# Substitutions in a nanobody against an Asp23/Gls24 family protein

The starting design was a nanobody modelled against a largely helical surface of an Asp23/Gls24 family envelope stress response protein from Chloroflexota.

Target sequence: MNQPFGTVTIAPDVLSAIVSLTAQDVAGVARLGSVPGQQRVGSMLGSGTANADGVAIRVVDDSVSADCYLIAQPDVNLLDLGARVQSAVTEALNEMVGMPVSAVNVYIQDVEQNRG

Starting design: QLQLVESGGGLVQPGGSLRLSCEASGSILSTYAVAWYRQAPGKQRELVAWIFTNGLAFYADSVKGRFTISRDNAKNTVYLQMNSLRPEDTAIYYCAAISFRSSFTEKHWGKGTPVTVSS

Here is the predicted structure of the unmutated complex.
Amino acid sequence: MNQPFGTVTIAPDVLSAIVSLTAQDVAGVARLGSVPGQQRVGSMLGSGTANADGVAIRVVDDSVSADCYLIAQPDVNLLDLGARVQSAVTEALNEMVGMPVSAVNVYIQDVEQNRG
Amino acid sequence: QLQLVESGGGLVQPGGSLRLSCEASGSILSTYAVAWYRQAPGKQRELVAWIFTNGLAFYADSVKGRFTISRDNAKNTVYLQMNSLRPEDTAIYYCAAISFRSSFTEKHWGKGTPVTVSS
């Protein structure tokens, strides 16, 4: 049977950890940035809000939407970096969790100084 | 060019252990996320374990607690320690290095190493 009865519920913390670790594995990402406002709320009960530095996760109807806030390395094509993060995060969520991904939004907040 | 060679597979009895190795050449494996996949006859290939570049790991529920993925960067090698093996673990095991250097995810696959668990 390819479709068991019941539901599978994935904790937002697991999703944010996967997204966070994957984004940091993308070449050209220097580090994660900051989610604007107070979305760094591992203590907030409601699902679908930020659970890790630089990542905000929303789950609606078993689909995952992720906002990724990044600091880029110098000398990186920023549009290309955004696309690579989108692809990586989508792949990781598909592979590890098996949930549909509705969106991966990438916000590059800054670029590190070239260290030369 | 990155090349991956798996080894360590074989025939083992239920309850036994094997350690698979994925040795890389042509590039530095520590800059890649690495995953082990397996494919049993008549089934789709499935993710077994994933190790991020920082060394943290994710495991499929079916193997959690029994399998451990690890890296040895000095040997340019990733391992899969498989304990408490069961007949359901019988499959060809593939190592994949996962690159996020292009606008799409690239996987560089090894050729696989067969594992058979039977009494």
């Amino acid at each position: 049977m390819n479709q068991p009865f019941g539901t599978v519920t994935i904790a937002p913390d697991v999703l944010s950890a996967i997204v966070s670790l994957t984004a940091q594995d993308v070449a050209g990402v220097a580090r994660l940035g900051s989610v604007p406002g107070q979305q760094r709320v591992g203590s907030m009960l409601g699902s679908g809000t930020a659970n890790a530095d630089g990542v905000a996760i929303r789950v609606v109807d078993d689909s995952v939407s992720a906002d990724c806030y990044l600091i880029a390395q110098p000398d990186v094509n920023l549009l290309d970096l955004g696309a690579r993060v989108q692809s990586a995060v989508t792949e990781a969520l598909n592979e590890m969790v098996g949930m549909p991904v509705s969106a991966v939004n990438v916000y590059i907040q800054d670029v590190e100084q070239n260290r030369g | 060019q990155l090349q991956l060679v798996e080894s360590g597979g074989g025939l083992v009895q239920p309850g036994g252990s094997l350690r698979l190795s994925c040795e890389a050449s042509g590039s530095i494996l520590s800059t890649y996320a690495v995953a082990w996949y397996r494919q049993a006859p008549g089934k789709q290939r499935e993710l077994v374990a994933w190790i991020f570049t920082n060394g943290l790991a994710f495991y499929a529920d079916s193997v959690k607690g029994r399998f451990t993925i690890s890296r040895d960067n000095a040997k340019n090698t990733v391992y899969l320690q498989m304990n408490s093996l069961r007949p359901e673990d019988t499959a060809i095991y593939y190592c994949a290095a996962i690159s996020f250097r292009s606008s799409f995810t690239e996987k560089h696959w090894g050729k696989g190493t067969p594992v058979t668990v039977s009494s």

Numbering is sequential along each chain and follows no antibody scheme. All structures and effects on binding were computed, not measured.

In the binder's CDR2 loop, Phe52 lay against the target's Leu21, Thr22, Asp25 and Met96, assisted by Trp50, Leu56 and Phe58 of the same loop, while Thr53 hydrogen-bonded to target Asp25. Framework residues Tyr37 and Leu47 met target Glu95. In CDR3, Phe100 rested between target Thr22, Asp25, Val26 and Ala88. The binder's Thr105 hydrogen-bonded to target Ser87, and its Lys107 paired with target Glu91 and Glu95.

## 1. Phe52 to Ile

The predicted verdict on Phe52 to Ile was greatly reduced binding. The ring had spanned target Leu21, Thr22, Asp25 and Met96, and without it the binder could not be placed reliably. A smaller, branched side chain probably could not cover this broad patch.

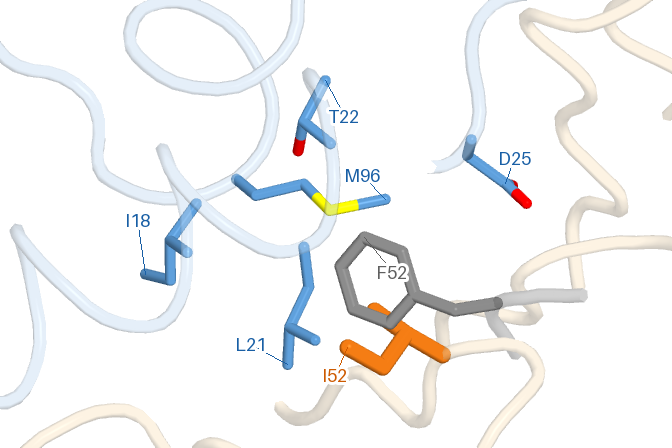
Phe52 to Ile near target Leu21, Thr22, Asp25 and Met96, with the old side chain gray, the new one orange and target residues blue. Only one of the repeated predictions is pictured each time, with dashes for its possible hydrogen bonds; the description keeps to bonds found in a majority of the models.

## 2. Phe100 to Val

Phe100 to Val seemed to diminish predicted affinity sharply. Phenylalanine had touched target Thr22, Asp25, Val26 and Ala88 while its backbone bonded to target Arg84. Valine gave no dependable complex, suggesting that hydrophobicity without the ring's reach was insufficient.

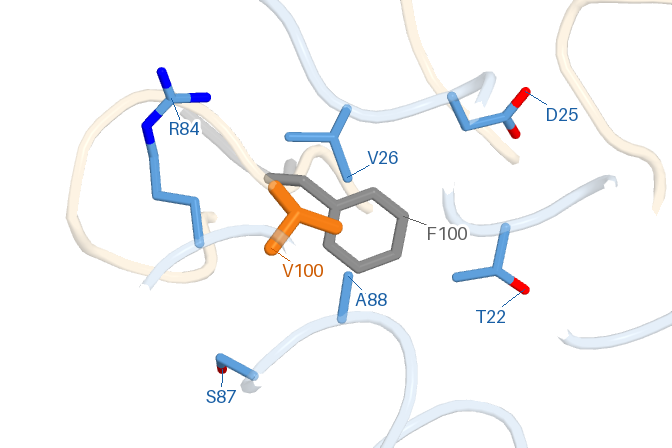
Phe100 to Val, overlaid on the earlier pose, near target Thr22, Asp25, Val26 and Ala88.

## 3. Phe58 to Leu, Arg101 to Glu, Phe104 to Ser and Lys107 to Arg

Our model suggested that these four substitutions severely hindered recognition of the target. Phe58 had contacted target Met96, and Lys107 had formed salt bridges with target Glu91 and Glu95, whereas the other two were peripheral. No trustworthy arrangement emerged, and no single change could be blamed.

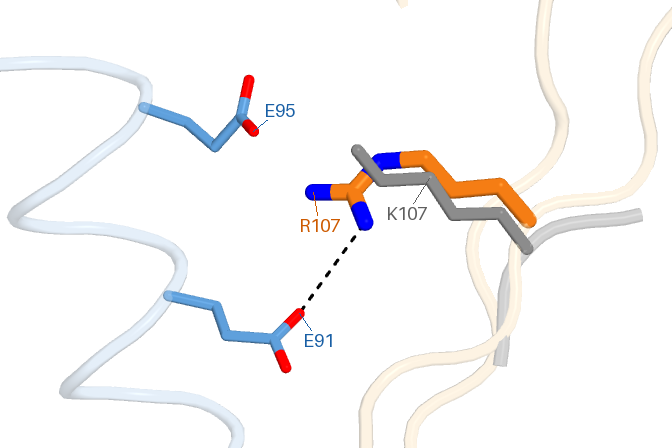
Lys107 to Arg beside target Glu91 and Glu95.

## 4. Phe58 to Tyr

For Phe58 to Tyr, the computed verdict was reduced binding. Phenylalanine had leaned on target Met96, and the variant's placement was uncertain. The added hydroxyl may have been poorly suited to this nonpolar contact.

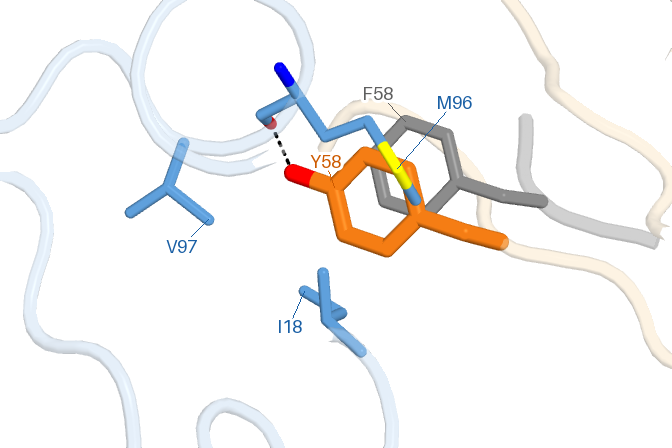
Phe58 to Tyr beside target Ile18, Met96 and Val97.

## 5. Phe100 to Tyr

Phe100 to Tyr appeared to enhance modelled affinity greatly, and the variant became the running best. Tyrosine kept the contacts with target Asp25, Val26 and Ala88 and the backbone bond to target Arg84, but lost contact with target Thr22. A ring with a polar tip may have suited this partly polar site, although no new contact explained the gain.

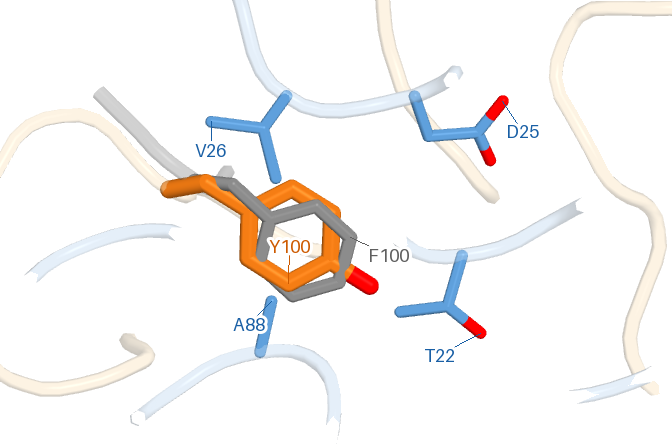
Phe100 to Tyr among target Thr22, Asp25, Val26 and Ala88.

## 6. Thr105 to Asn

Our model suggested that Thr105 to Asn strongly hindered recognition. Threonine had hydrogen-bonded to target Ser87 and lain against target Glu91; asparagine offered only a hydrogen bond to that glutamate. The binder also shifted, and its Phe52 lost contact with target Asp25. The more polar amide apparently could not reproduce threonine's fit.

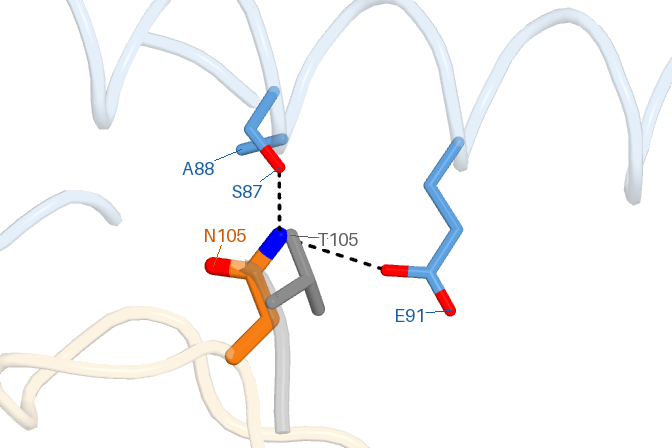
Thr105 to Asn near target Ser87, Ala88 and Glu91.

## 7. Lys107 to Tyr

The prediction for Lys107 to Tyr was improved binding, and the substitution was carried forward. Salt bridges to target Glu91 and Glu95 gave way to a tyrosine that both rested against and hydrogen-bonded to the first of them. Exposed salt bridges often contribute little because water competes for the charges, so the ring's surface contact may have been worth more.

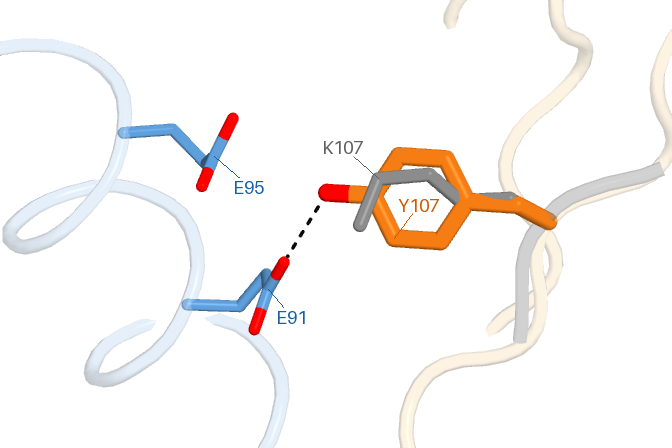
Lys107 to Tyr beside target Glu91 and Glu95.

## 8. Ser103 to Ala

Ser103 to Ala seemed to leave predicted affinity about the same and was not retained. Both residues only grazed target Ala83, Arg84 and Ser87, so the serine hydroxyl probably contributed little.

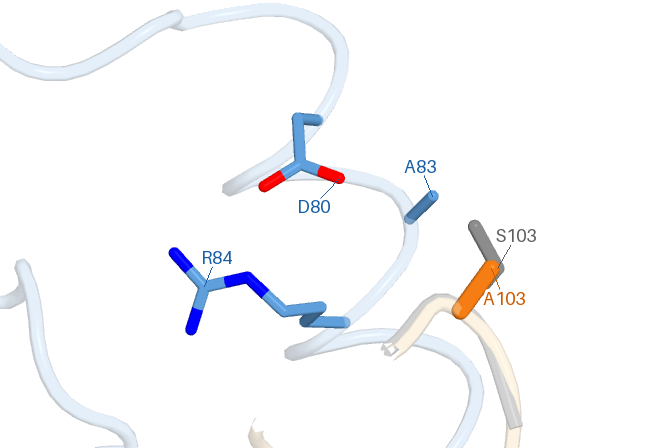
Ser103 to Ala near target Asp80, Ala83 and Arg84.

## 9. Tyr107 to Arg

The model indicated that Tyr107 to Arg greatly impaired recognition. Arginine restored the salt bridges to target Glu91 and Glu95 but gave up tyrosine's packing. Together with step 7, this suggested that the acidic patch was better served by a hydrogen-bonding ring than by a flexible positive side chain.

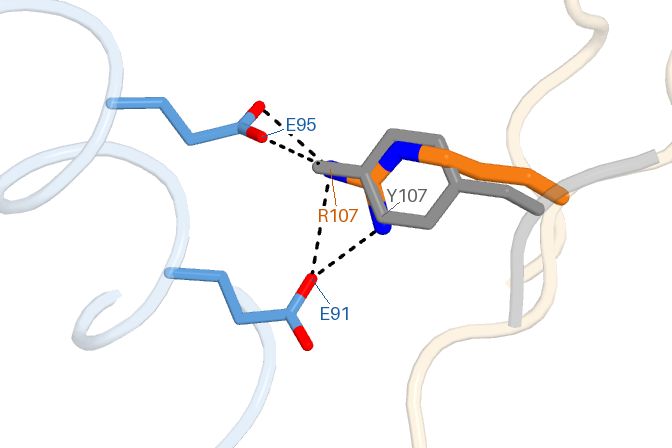
Tyr107 to Arg beside target Glu91 and Glu95.

## 10. Thr105 to Ser

The computed verdict on Thr105 to Ser was much weaker binding. Although serine kept a hydroxyl, it lost the hydrogen bonds to target Ser87 and the close contact with target Glu91. Threonine's methyl group probably helped seat the residue against the helix.

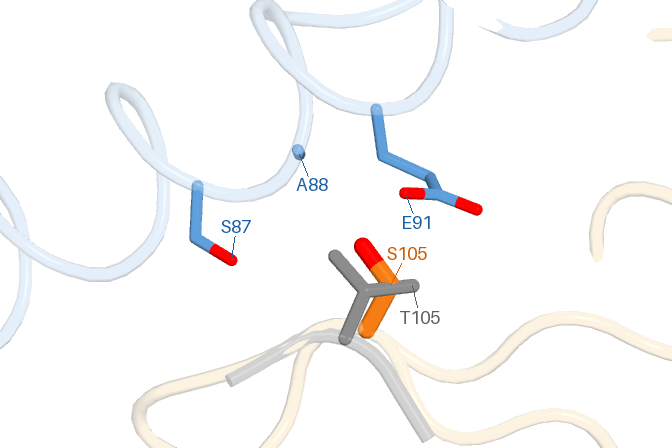
Thr105 to Ser near target Ser87, Ala88 and Glu91.

## 11. Ala33 to Pro, Phe52 to Trp, Arg101 to Ala and Thr105 to Pro

Together, these substitutions seemed to enhance predicted affinity, and all four entered the running best. Trp52 still covered target Leu21, Asp25 and Met96, newly reached target Ile18 and hydrogen-bonded to target Thr22, consistent with its larger ring and NH donor. The binder's Tyr100 also regained contact with target Thr22.

Pro105 gave up threonine's hydrogen bonds but lay against target Ser87 and Glu91, suggesting that compact nonpolar contact was what asparagine and serine had lacked. Positions 33 and 101 stayed at the margin, near target Asp25 and Arg84 respectively. The gain could not be assigned to any one substitution.

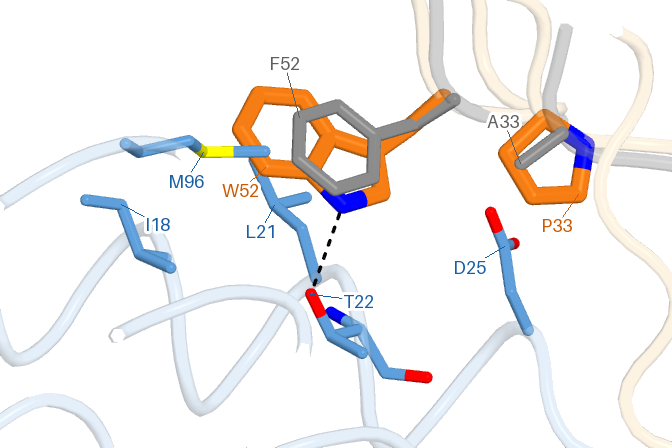
Phe52 to Trp and Ala33 to Pro, with target Ile18, Leu21, Thr22, Asp25 and Met96.

## 12. Trp50 to Leu, Thr53 to Lys, Ser102 to Tyr and Ser103 to Thr

Our model suggested that this set severely hindered recognition, leaving no credible placement. Trp50 had covered target Met96, Thr53 had bonded to target Asp25, and the Ser103 backbone had bonded to target Ser87; Ser102 had only skirted target Arg84. Disruption of the CDR2 contacts was a plausible cause, but it was not tested separately.

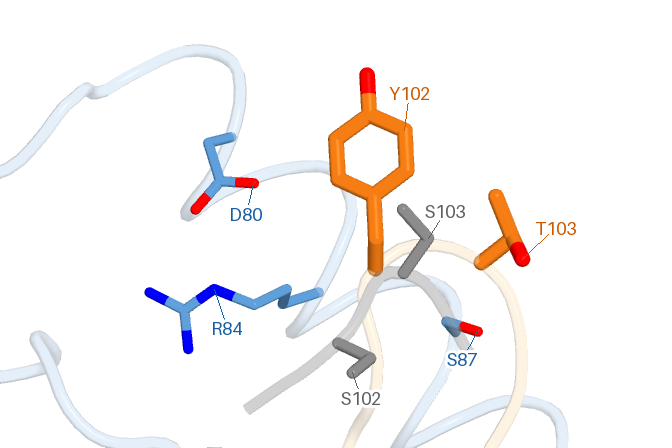
Ser103 to Thr and Ser102 to Tyr, overlaid on the earlier pose, near target Asp80, Arg84 and Ser87.

## 13. Tyr100 to Thr

The predicted result of Tyr100 to Thr was greatly reduced binding. The ring had bridged target Thr22, Asp25, Val26 and Ala88, and threonine yielded no reliable complex. Like valine, it was probably too short, and its hydroxyl did not compensate.

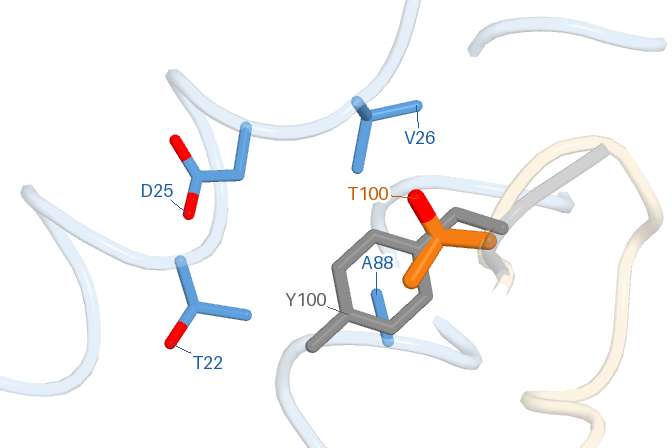
Tyr100 to Thr, overlaid on the earlier pose, among target Thr22, Asp25, Val26 and Ala88.

## 14. Ser103 to Asp

Ser103 to Asp appeared to leave modelled affinity essentially intact, and the running best kept serine. Both residues bonded to target Ser87 through their backbone, which probably explained the tolerance. The new charge formed no salt bridge with nearby target Arg84.

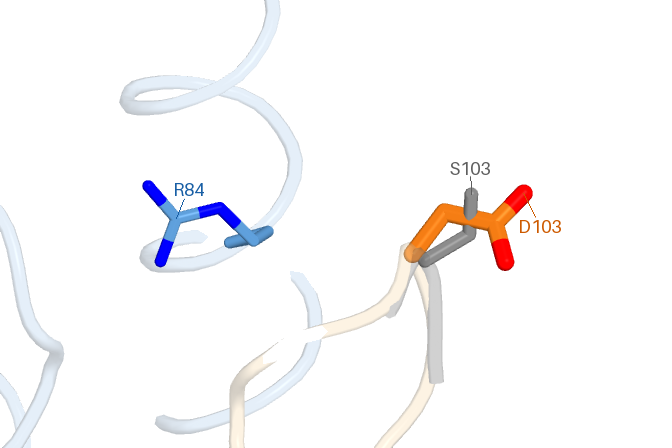
Ser103 to Asp beside target Arg84.

## 15. Asn54 to Val

Our model suggested that Asn54 to Val had little effect on recognition, and it was not kept. Either side chain merely brushed target Leu21, so the added hydrophobicity apparently found little to engage.

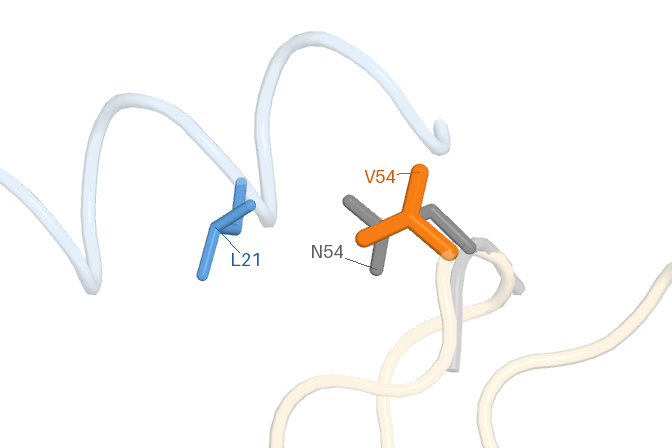
Asn54 to Val beside target Leu21.

## 16. Tyr100 to Arg, Ala101 to Lys, Ser102 to Arg and Ser103 to Asn

The computed verdict on these CDR3 substitutions was far weaker binding. The variant, which could not be positioned with confidence, lacked the ring that had met target Thr22, Asp25, Val26 and Ala88. It also added three positive charges to a segment that had lain near target Arg84. Lost packing, repulsion or both may have been responsible.

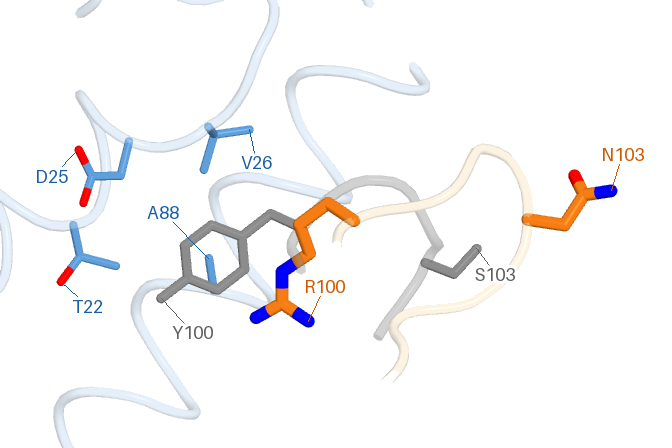
Tyr100 to Arg and Ser103 to Asn, overlaid on the earlier pose, with target Thr22, Asp25, Val26 and Ala88.

## 17. Trp52 to Met, Thr53 to His, Phe104 to Gln and Tyr107 to Lys

This combination seemed to diminish predicted affinity steeply and gave no convincing complex. Phe104 had been peripheral, but Trp52 had covered the patch around target Leu21, Thr53 had bonded to target Asp25, and Tyr107 had engaged target Glu91. The separate costs of changing them could not be resolved.

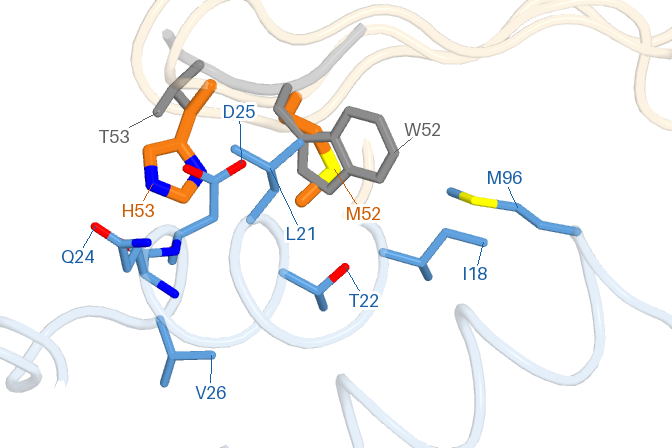
Trp52 to Met and Thr53 to His, overlaid on the earlier pose, near target Ile18, Leu21, Thr22, Asp25 and Met96.

## 18. Tyr100 to Ala

The model indicated that Tyr100 to Ala strongly hindered recognition. Only a methyl group replaced the ring that had reached target Thr22, Asp25, Val26 and Ala88, and the binder's position became uncertain. This agreed with the apparent need for a large side chain seen with valine and threonine.

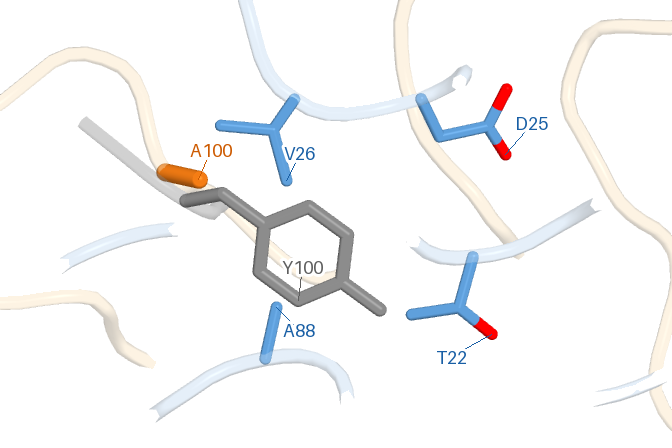
Tyr100 to Ala, overlaid on the earlier pose, among target Thr22, Asp25, Val26 and Ala88.

## 19. Pro33 to Tyr, Phe58 to Tyr, Tyr100 to Phe and Ser102 to Gly

The prediction for these four substitutions was greatly reduced binding. Tyr33 now pressed against target Asp25, while Phe100 moved toward target Ser87, Ala88 and Glu91 and lost its backbone bond to target Arg84. Trp52 lost contact with target Ile18, and binder residues 103 and 105 disengaged from target Ser87. New contacts, including a hydrogen bond from Tyr58 to the backbone of target Met96, did not compensate. The bulky Tyr33 may have displaced the ring at 100, although the changes at 58 and 100 were also unfavorable in earlier single comparisons.

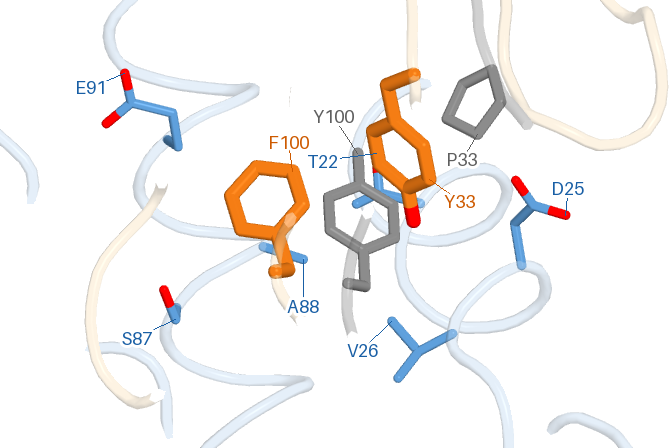
Tyr100 to Phe and Pro33 to Tyr, with target Asp25, Ser87, Ala88 and Glu91.

## The final design and the target's preferences

The best design came from step 11 and was predicted to bind far better than the start, with a confidently modelled interface. It carried Ala33 to Pro, Phe52 to Trp, Phe100 to Tyr, Arg101 to Ala, Thr105 to Pro and Lys107 to Tyr.

Final design: QLQLVESGGGLVQPGGSLRLSCEASGSILSTYPVAWYRQAPGKQRELVAWIWTNGLAFYADSVKGRFTISRDNAKNTVYLQMNSLRPEDTAIYYCAAISYASSFPEYHWGKGTPVTVSS

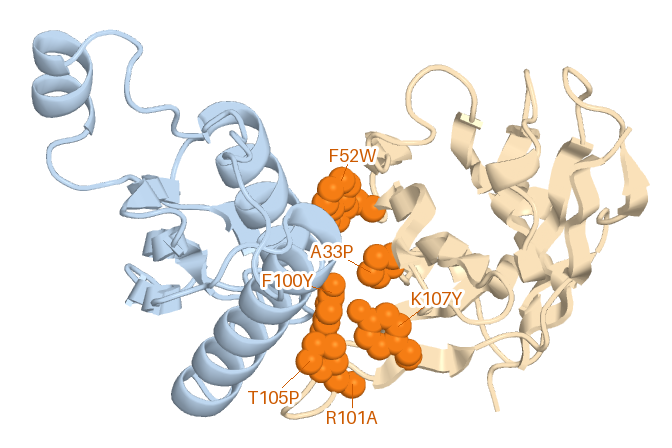
The final complex, with the target pale blue, the binder pale orange and side chains that differ from the start as orange spheres.

The predictions favored aromatic side chains at three binder positions: tyrosine at 100 against target Thr22, Asp25, Val26 and Ala88; tryptophan or phenylalanine at 52 over target Leu21 and Met96; and tyrosine at 107 against target Glu91. Position 105 suited a compact residue with nonpolar surface, threonine or, among other changes, proline. Position 58 favored phenylalanine over tyrosine. The binder's Tyr37, Leu47, Trp50, Thr53 and Leu56 supplied supporting contacts but were never varied alone, while positions 54 and 103 tolerated the single substitutions tried.

The predictions disfavored small or branched replacements for the rings at 52 and 100, serine or asparagine at 105, and a positive side chain in place of Tyr107, even though that charge complemented the target's glutamates.